User: The target is dTDP-4-amino-4,6-dideoxygalactose transaminase, a bacterial enzyme, and the binder is a 90-residue minibinder.
Target sequence: MTPANKIPFNYPYMTGKELWLISQAHHAGQLAGDGGFTKKCHQWFENYSGCHKALLTHSCTSALEITAILANIQPGDEIIMPSYTFVSTANAFVLRGGVPVFVDIRPDTLNIDEKLVEAAITERTKAIVPVHYAGIACEMNTLKEIGDRYQLLLIEDAAQGMMANYHDQPLGSIGHLGCLSFHETKNVISGEGGVLLINDEQFAERAEIIREKGTNRSQFFRGQVDKYTWVDIGSSYLPGEIIAAFLYAQLEEAEQITNLRLQAWNHYHELLEPLDISIIL
Starting binder, our first template: HHFHFHGGYITTEEFVELVLEILRRAKKLFRERGVDPRSKAEYERAMRTMLDAFMELLRDLGGEEDEEFREVMTAAYFLAVSIFERARNQ

This is the structural model for those sequences.
């Protein structure tokens, strides 16, 4: 049910199956994370993006915090990011003592100006964090080439990038690591939620450990280690099954949801069609 | 008092007013800087001026730390740019 005066592209879309899948998670008897719906979501994102491993998180902010730990950010390390960025994106690295280095943005996209990135690199630089505003891709080929030459991690903040592409590559699947959001203001939602896309397999084992309080729990239950132990830093980053069930209902309809949002966007173009050059002269 | 943001949503009228305010501020800056928005040769200056108008409004409204507010403002900017592009080709 949409309030009469809310903008349609800003209002959460409901498929009608979310509560049904939540009831299935409840009846299955596992409400803690990494249950059946979490696994379905991981597989969906792995198929969708082609990443090596997908890991649901509490939020895009949580996914970004994991990337800062994976990047081994130490006090004084520098992270290049756009001057127009989310506070939570910067804070993910600042929490590790990292220093954001802000680079000016392109007027046409609001995204980081790729032509200015190389000049911002110092011996302290560890990562470049492009933000794909409104699902408009940064110039990822240029950023990747720069990152490769300077041995920098390329971490995509793709919070708004669900179902969007850069030259037929899903946003979040291009850098070493990518982060998406399913916050209620996004197109595909779970109220709160995120996913870490691990494109470079070197990060997969540690990411799983960090996500589970720094423990080797998942390795233990797969029989890969003899002892369940605390082996690294981490936090409780994984969402519960209720969130995963809600998200999976949305994922089943992701293309339809995206099309509806484009229709709402086109409606605003129609409303403003009568405007002419005098509005800017 | 035209721009009220309540829990990450906005009325249609408020959103349209944000778009129009970006364009009005851009118009003022085009005149002040002597930038012809129709000129192909000045396209880069015109786009920078559009961005400056947007950033001016963002600063004046406050709340730029609010991610939901940022998403709304970003959408308004892209619609304003779309209108600017259409208008300059008339």
């Amino acid at each position: 049910m949409t309030p009469a005066n809310k903008i349609p592209f800003n209002y959460p879309y409901m498929t009608g199956k979310e509560l049904w899948l939540i009831s299935q998670a409840h009846h299955a008897g596992q409400l803690a994370g990494d249950g059946g719906f979490t696994k379905k979501c991981h597989q969906w994102f792995e198929n969708y993006s082609g990443c090596h491993k997908a890991l649901l998180t509490h939020s895009c902010t949580s996914a970004l915090e994991i990337t800062a730990i994976l990047a081994n950010i130490q006090p004084g390390d520098e992270i290049i990011m756009p001057s127009y960025t989310f506070v939570s994106t910067a804070n993910a690295f600042v929490l590790r003592g990292g220093v954001p280095v802000f680079v000016d943005i392109r007027p046409d996209t609001l995204n980081i100006d790729e032509k200015l990135v190389e000049a911002a690199i110092t011996e302290r630089t560890k990562a470049i964090v492009p933000v794909h505003y409104a699902g408009i891709a940064c110039e990822m080929n240029t950023l990747k080439e720069i990152g490769d030459r300077y041995q920098l991690l390329l971490i995509e903040d793709a919070a708004q990038g669900m179902m969007a592409n850069y030259h037929d590559q899903p946003l979040g699947s291009i850098g070493h690591l990518g982060c998406l959001s399913f916050h209620e203001t996004k197109n595909v939602i779970s109220g709160e939620g995120g996913v870490l896309l691990i494109n470079d397999e070197q990060f997969a084992e540690r990411a799983e450990i960090i996500r589970e309080k720094g423990t080797n729990r998942s390795q233990f239950f797969r029989g890969q280690v003899d002892k369940y132990t605390w082996v690294d830093i981490g936090s409780s980053y994984l969402p519960g099954e209720i969130i995963a069930a809600f998200l999976y209902a949305q994922l089943e309809e992701a293309e339809q949801i995206t099309n509806l949002r484009l229709q709402a966007w086109n409606h605003y173009h129609e409303l403003l069609e009568p405007l002419d050059i005098s509005i800017i002269l | 008092h035209h721009f009220h943001f309540h829990g990450g949503y906005i009325t249609t009228e408020e959103f349209v007013e944000l778009v129009l305010e970006i364009l009005r501020r851009a118009k003022k800056l085009f005149r002040e800087r002597g930038v012809d928005p129709r000129s192909k040769a000045e396209y880069e200056r015109a786009m920078r001026t559009m961005l400056d108008a947007f950033m001016e409004l963002l600063r004046d409204l406050g709340g730029e730390e609010d991610e939901e507010f940022r998403e709304v403002m970003t959408a308004a900017y892209f619609l304003a740019v779309s209108i600017f592009e259409r208008a300059r080709n008339q």
Structures and outcomes alike are a prediction model's reading of the interface, not lab measurements. The first design carries Y77I/F84V/A87Y. In the template, the binder's Y77 hydrogen-bonds to the backbone of the target's P107 and packs on L110, F84 packs on I280, and A87 sits against I277. Categorise Y77I/F84V/A87Y: affinity-enhancing, affinity-reducing, or affinity-neutral?

Expert: Affinity-reducing, by a large predicted margin, so the template stays as it is. I77 still packs on L110 but has no hydroxyl to bond with P107. V84 keeps I280, and Y87 even gains hydrogen bonds to the backbone of L275, D276 and I277. The lost P107 bond is a likely contributor, though three mutations came together.

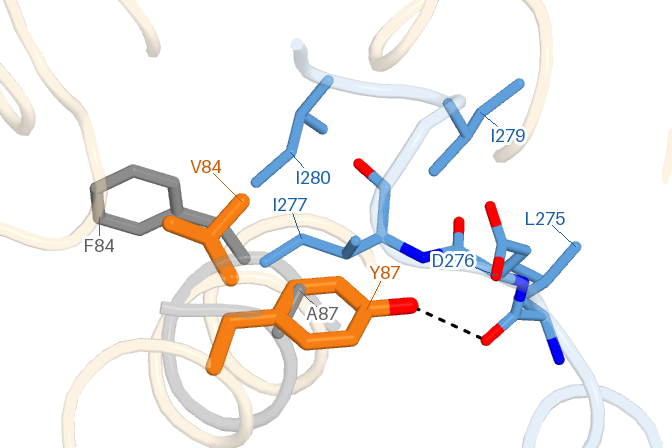
Close-up of A87Y and F84V, with the old side chains in gray, the new ones in orange and target residues L275, D276, I277, I279 and I280 in blue. In every panel, a dashed line is a polar contact in that particular model; only those that persist from model to model count as bonds in the text.

User: Next is L58F/R70T. L58 only grazes the target's Y84, while R70 packs on Y84 and hydrogen-bonds to the backbone of T85. Does L58F/R70T render the binder less effective at binding the target?

Expert: No; it's predicted to be equally effective, and the template is unchanged. F58 now packs fully on Y84. T70 loses the bond to T85 but touches both Y84 and F86. The added aromatic contact may offset the lost bond.

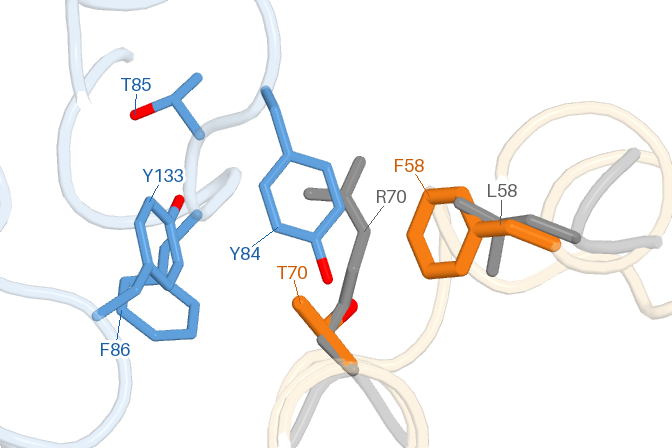
Close-up of R70T and L58F beside target residues Y84, T85, F86 and Y133.

User: Now V16I/V19P/E67R. V16 and V19 both pack on the target's L272. E67 packs on F86 and hydrogen-bonds to S88, through both its side chain and its backbone. Does V16I/V19P/E67R weaken or strengthen binding to the target?

Expert: Neither; the prediction is steady, and the template stays. I16 reaches Y268 as well as L272, while P19 has little left of L272. R67 keeps F86 and a bond to S88, adds one to T89, and forms a salt bridge with D157. Arginine's positive charge suits that acidic residue, which may balance what is lost at 19.

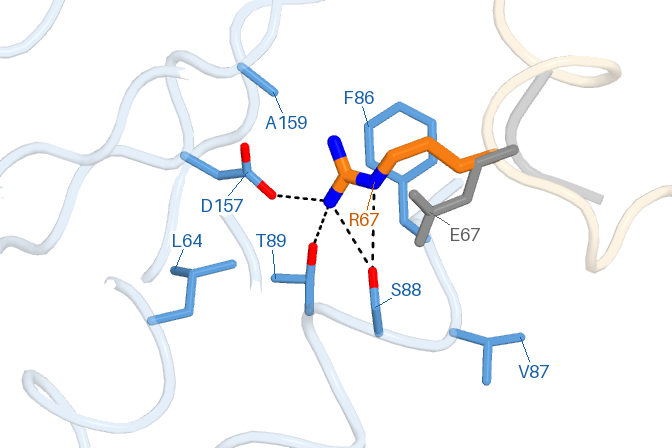
Close-up of E67R with target residues L64, F86, V87, S88, T89, D157 and A159.

User: Then Y9F/R38K/E65K. Y9 packs on the target's K6, R38 on L281 and E65 on V87. Classify the Y9F/R38K/E65K variant as affinity-enhancing, affinity-reducing, or neutral toward the target.

Expert: Neutral, as predicted, with no change of template. F9 shifts to P8, Y11 and P12, K38 keeps L281, and K65 mostly loses V87. Two of the three swaps are mild, phenylalanine staying aromatic and lysine staying positive, which probably helps explain the even result.

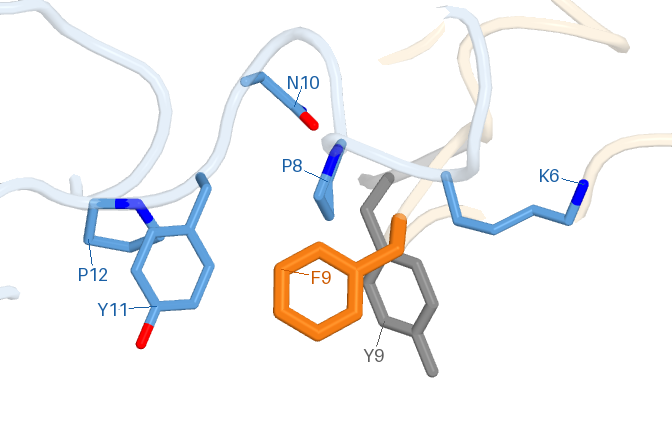
Close-up of Y9F with target residues K6, P8, N10, Y11 and P12.

User: The next design is R48G/E71P/L79I. R48 forms a salt bridge with the target's D104. E71 forms one with K186 and hydrogen-bonds to T185. L79 packs on W265, Y268, H269 and L272. Does R48G/E71P/L79I cost us anything in binding to the target?

Expert: Yes, binding is predicted to be lost, so the template stands. G48 and P71 make only slight contact, with P107 and Q160 respectively. I79 keeps all its neighbours but L272. Losing two salt bridges at once is the likeliest reason, though the design can't say which mutation matters most.

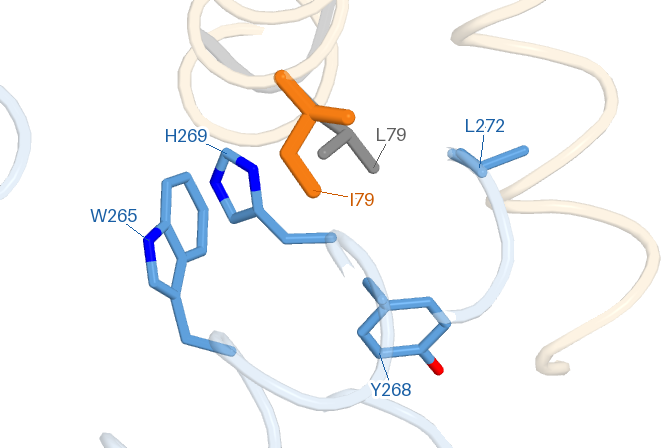
Close-up of L79I with target residues W265, Y268, H269 and L272.

User: Now L79P/F84R/R88Y. L79 has the contacts just listed, F84 packs on the target's I280, and R88 has no steady contact. Can you tell me whether L79P/F84R/R88Y improves or worsens binding to the target?

Expert: Neither; it looks neutral in the prediction, and the template is kept. P79 holds W265 and L272 but drops Y268 and H269. R84 lies along I277 and I280, and Y88 still finds no partner. Elsewhere, hydrogen bonds from the binder's K27 and S82 disappear. The contacts would suggest a loss, so they don't explain this result.

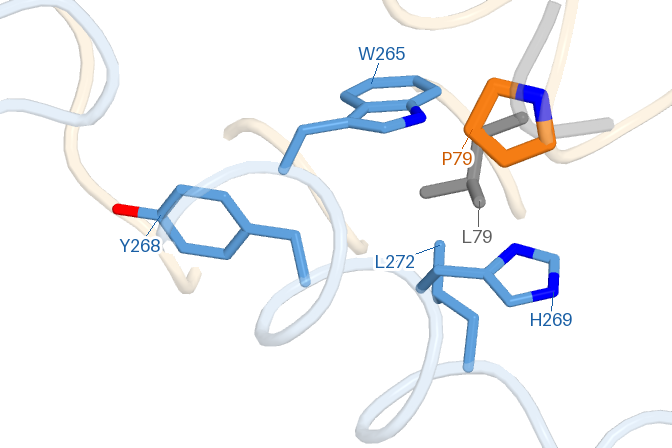
Close-up of L79P with target residues W265, Y268, H269 and L272.

User: Next comes G8L/F15W/E71H. G8 has a backbone hydrogen bond to the target's N10, F15 packs on I7, F9 and Y268, and E71 has its salt bridge with K186 and bond to T185. Categorise G8L/F15W/E71H: affinity-enhancing, affinity-reducing, or affinity-neutral?

Expert: Affinity-reducing, according to the prediction, and the template doesn't change. L8 loses the bond to N10. W15 trades I7 for W265. H71 still touches K186 and bonds to Q160, but the salt bridge is gone. Histidine lacks glutamate's negative charge, a plausible part of the loss, although G8L and F15W could contribute too.

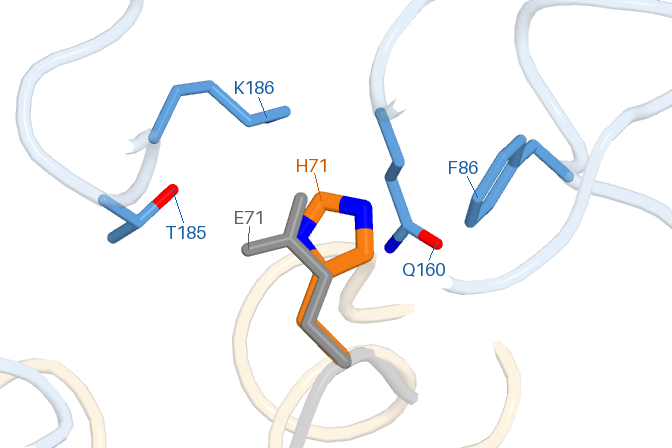
Close-up of E71H with target residues F86, Q160, T185 and K186.

User: Then L20I/L58W/L79T. L20 packs on the target's L275, L58 grazes Y84, and L79 packs on W265, Y268, H269 and L272. Does L20I/L58W/L79T render the binder less effective at binding the target?

Expert: Yes, it's predicted to be less effective, and the template remains. I20 moves to I279 and W58 gains Y84, but T79 keeps only faint contact with W265, H269 and L272. Threonine is smaller and more polar than leucine, so a thinner greasy contact may be to blame. That stays tentative, since P79 appeared in a design that held level.

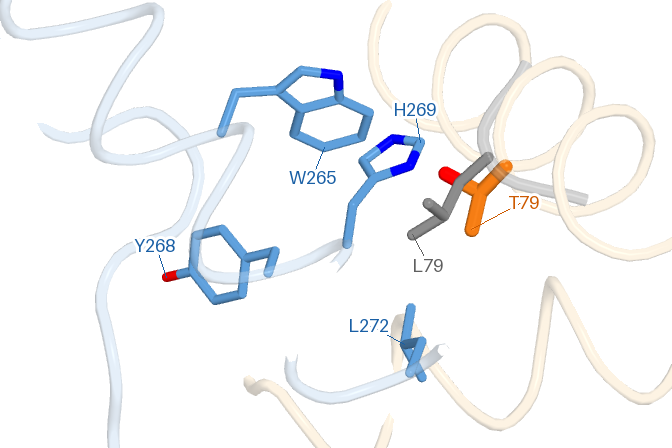
Close-up of L79T with target residues W265, Y268, H269 and L272.

User: The next one is E71Q/Y77I. E71 pairs with the target's K186 and bonds to T185, and Y77 bonds to the backbone of P107 and packs on L110. Does E71Q/Y77I weaken or strengthen binding to the target?

Expert: It weakens it, and the predicted drop is large. The template is unchanged. Q71 keeps the T185 bond and touches K186 without the charge pairing. I77 loses P107 and only brushes L110. Y77I also featured in the first design, which fell just as heavily, so the missing tyrosine is the stronger suspect, though neither design isolates it.

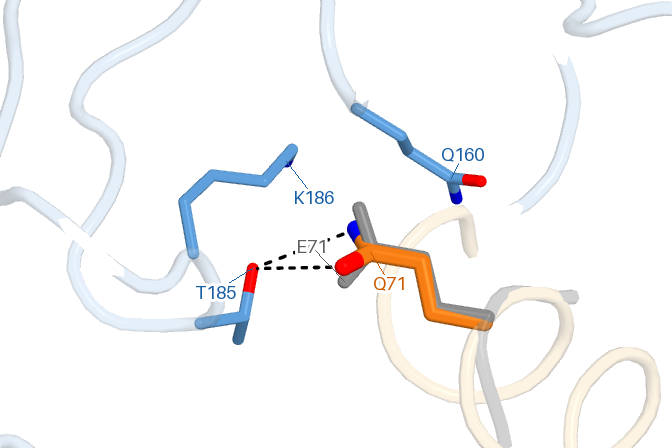
Close-up of E71Q with target residues Q160, T185 and K186.

User: Now R70M/E85R. R70 packs on the target's Y84 and bonds to the backbone of T85, while E85 has no steady contact. Classify the R70M/E85R variant as affinity-enhancing, affinity-reducing, or neutral toward the target.

Expert: Affinity-enhancing, in the prediction, so both mutations are carried forward and this design becomes the template. M70 packs on Y84 and F86 and has a backbone hydrogen bond to Y84. R85 comes just within reach of D108. Methionine's greasy side chain probably suits the two aromatics, but the pair can't be separated.

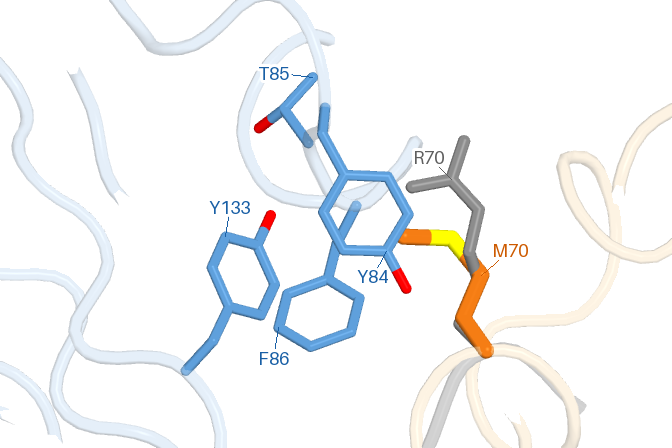
Close-up of R70M with target residues Y84, T85, F86 and Y133.

User: On that new template, L58M/A75D/F78I. L58 now packs on the target's Y84, A75 on F9 and W265, and F78 on T109, L110, A134, I136 and W265. Does L58M/A75D/F78I cost us anything in binding to the target?

Expert: No, it's predicted to gain binding, and all three mutations join the template. Yet M58 and D75 make only light contact, and I78 keeps T109, I136 and W265 while giving up L110 and A134. Direct contacts at these positions shrink, so they don't explain the gain.

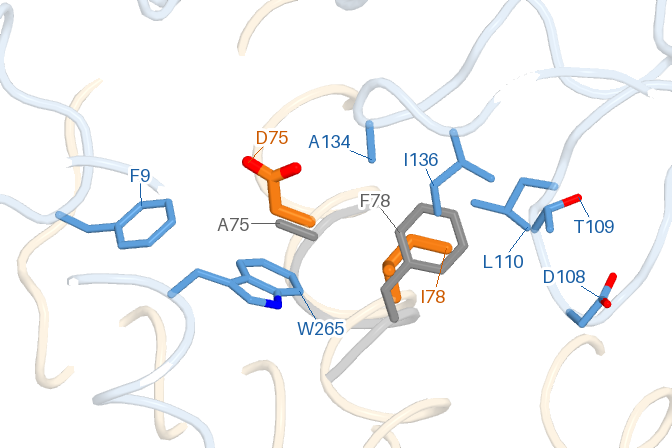
Close-up of F78I and A75D with target residues F9, D108, T109, L110, A134, I136 and W265.

User: Next, L20T/E68Q/D75W. L20 packs on the target's I279, E68 packs on H183 and T185 with a hydrogen bond to H183, and D75 lightly touches F9, A134 and W265. Can you tell me whether L20T/E68Q/D75W improves or worsens binding to the target?

Expert: Neither; the prediction looks neutral, and the template holds. W75 packs firmly on F9, A134 and W265, but T20 has only loose contacts and Q68 loses the H183 bond. The large aromatic's gain may be offset by those losses.

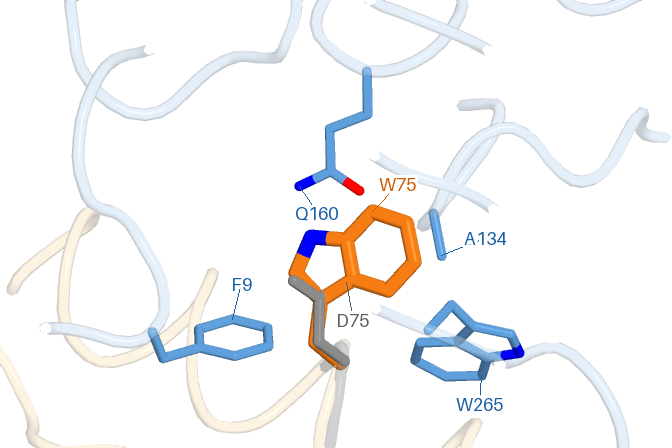
Close-up of D75W with target residues F9, A134, Q160 and W265.

User: Then K27R/Q90N. K27 hydrogen-bonds to the backbone of the target's S278 and packs on I280, and Q90 barely reaches I277. Categorise K27R/Q90N: affinity-enhancing, affinity-reducing, or affinity-neutral?

Expert: Affinity-neutral, on the prediction, with the template unchanged. R27 keeps the S278 bond and spreads over I279, I280 and L281, while N90 touches nothing steadily. Arginine keeps lysine's positive charge, which fits the even result.

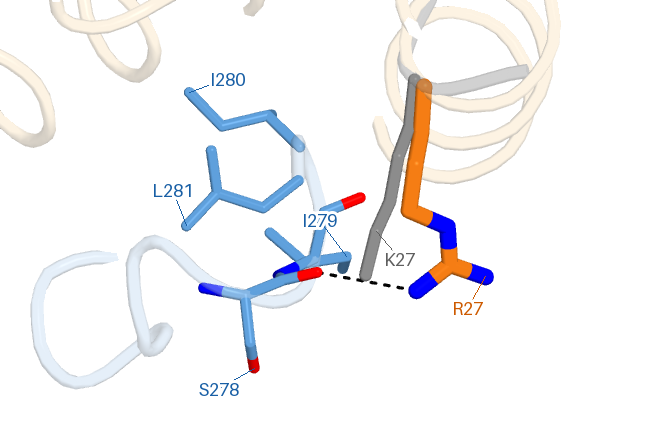
Close-up of K27R with target residues S278, I279, I280 and L281.

User: Now P37N/M58F. P37 packs on the target's L281, and M58 lightly touches Y84. Does P37N/M58F render the binder less effective at binding the target?

Expert: No; the prediction has it equally effective, and the template stays. N37 keeps L281 and adds a hydrogen bond to its backbone, and F58 packs on Y84. Both positions gain contact without a predicted benefit, which the contacts leave unexplained.

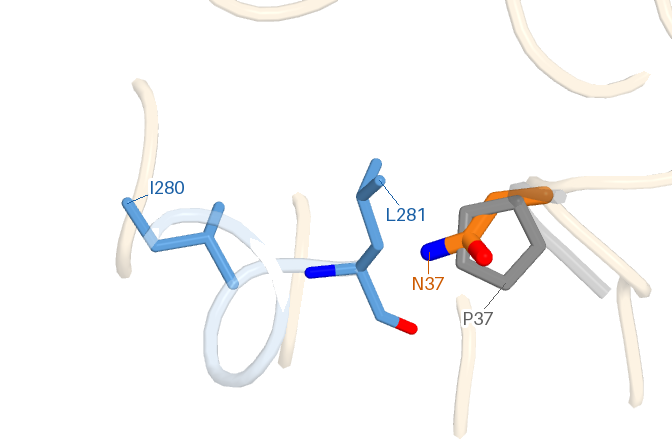
Close-up of P37N with target residues I280 and L281.

User: Next is L20E/P37A. L20 packs on the target's I279 and P37 on L281. Does L20E/P37A weaken or strengthen binding to the target?

Expert: Neither; it's predicted to hold steady, and the template is kept. E20 lies against L275 and I279, while A37 hardly touches L281. A charge among greasy residues would usually be unwelcome, but the long side chain still makes contact, which may be enough here.

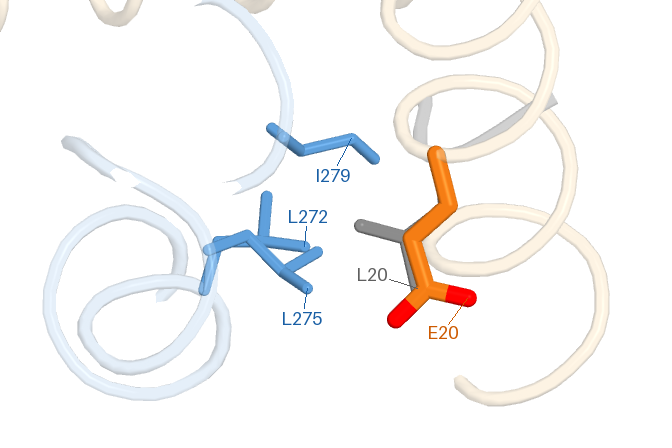
Close-up of L20E with target residues L272, L275 and I279.

User: And F15L/V19I? F15 packs on the target's F9 and Y268, V19 on L272. Classify the F15L/V19I variant as affinity-enhancing, affinity-reducing, or neutral toward the target.

Expert: Neutral, the prediction says, so the template doesn't move. L15 keeps F9 and Y268, and I19 keeps L272. Swapping one hydrophobic side chain for another probably preserves most of what matters at both positions.

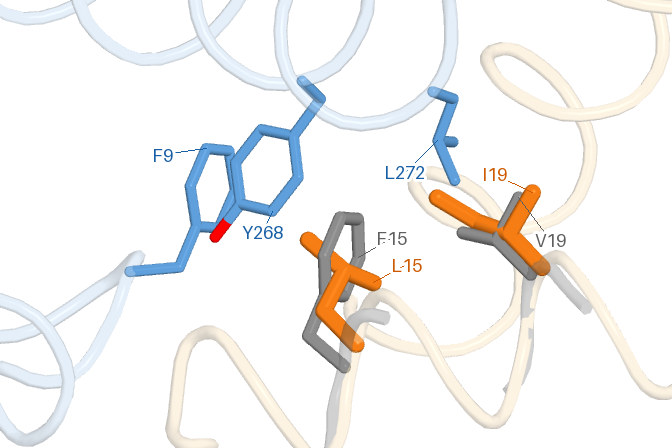
Close-up of F15L and V19I with target residues F9, Y268 and L272.

User: So which design finishes as the best, and what does this target want from a binder?

Expert: The best is the template carrying L58M/R70M/A75D/F78I/E85R, predicted to bind better than the start.
Final binder: HHFHFHGGYITTEEFVELVLEILRRAKKLFRERGVDPRSKAEYERAMRTMLDAFMELMRDLGGEEDEEFMEVMTDAYILAVSIFRRARNQ

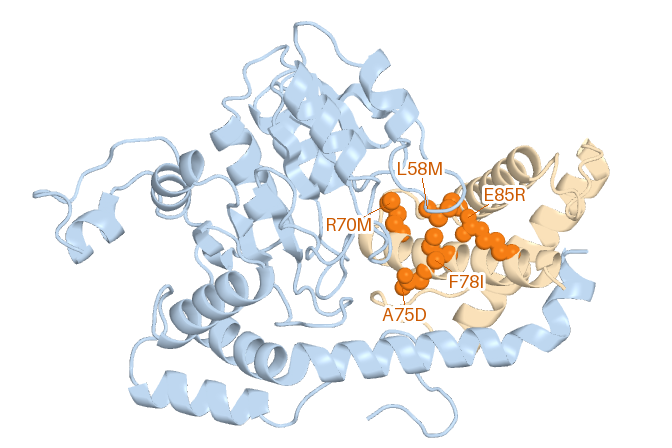
The whole final complex, with the target in pale blue, the binder in pale orange and the side chains that differ from the start as orange spheres.

The binder's third helix, roughly positions 67 to 87, carries much of the modelled interface. The predictions most clearly favor keeping Y77, whose side chain bonds to the backbone of the target's P107 and packs on L110; both designs with Y77I drop sharply. They also favor an acid at 71, facing K186: proline, histidine and glutamine each appear in weaker designs, though never alone. R48, paired with D104, is worth keeping on similar but thinner evidence.

At 70, a greasy methionine beside Y84 and F86 appears in a predicted gain, while threonine holds level. Position 78 accepts isoleucine against T109, I136 and W265. At 79, leucine is the safe choice: isoleucine and threonine sit in losing designs, but proline in a level one.

Other positions look forgiving. Position 37 takes asparagine or alanine, 19 takes proline or isoleucine, and 27 takes arginine. Position 20 tolerates threonine or glutamate, and 58 takes phenylalanine or methionine. What to avoid, then, is giving up Y77's hydroxyl or the negative charge at 71 in exchange for extra contact elsewhere: more contact alone often brings no predicted gain.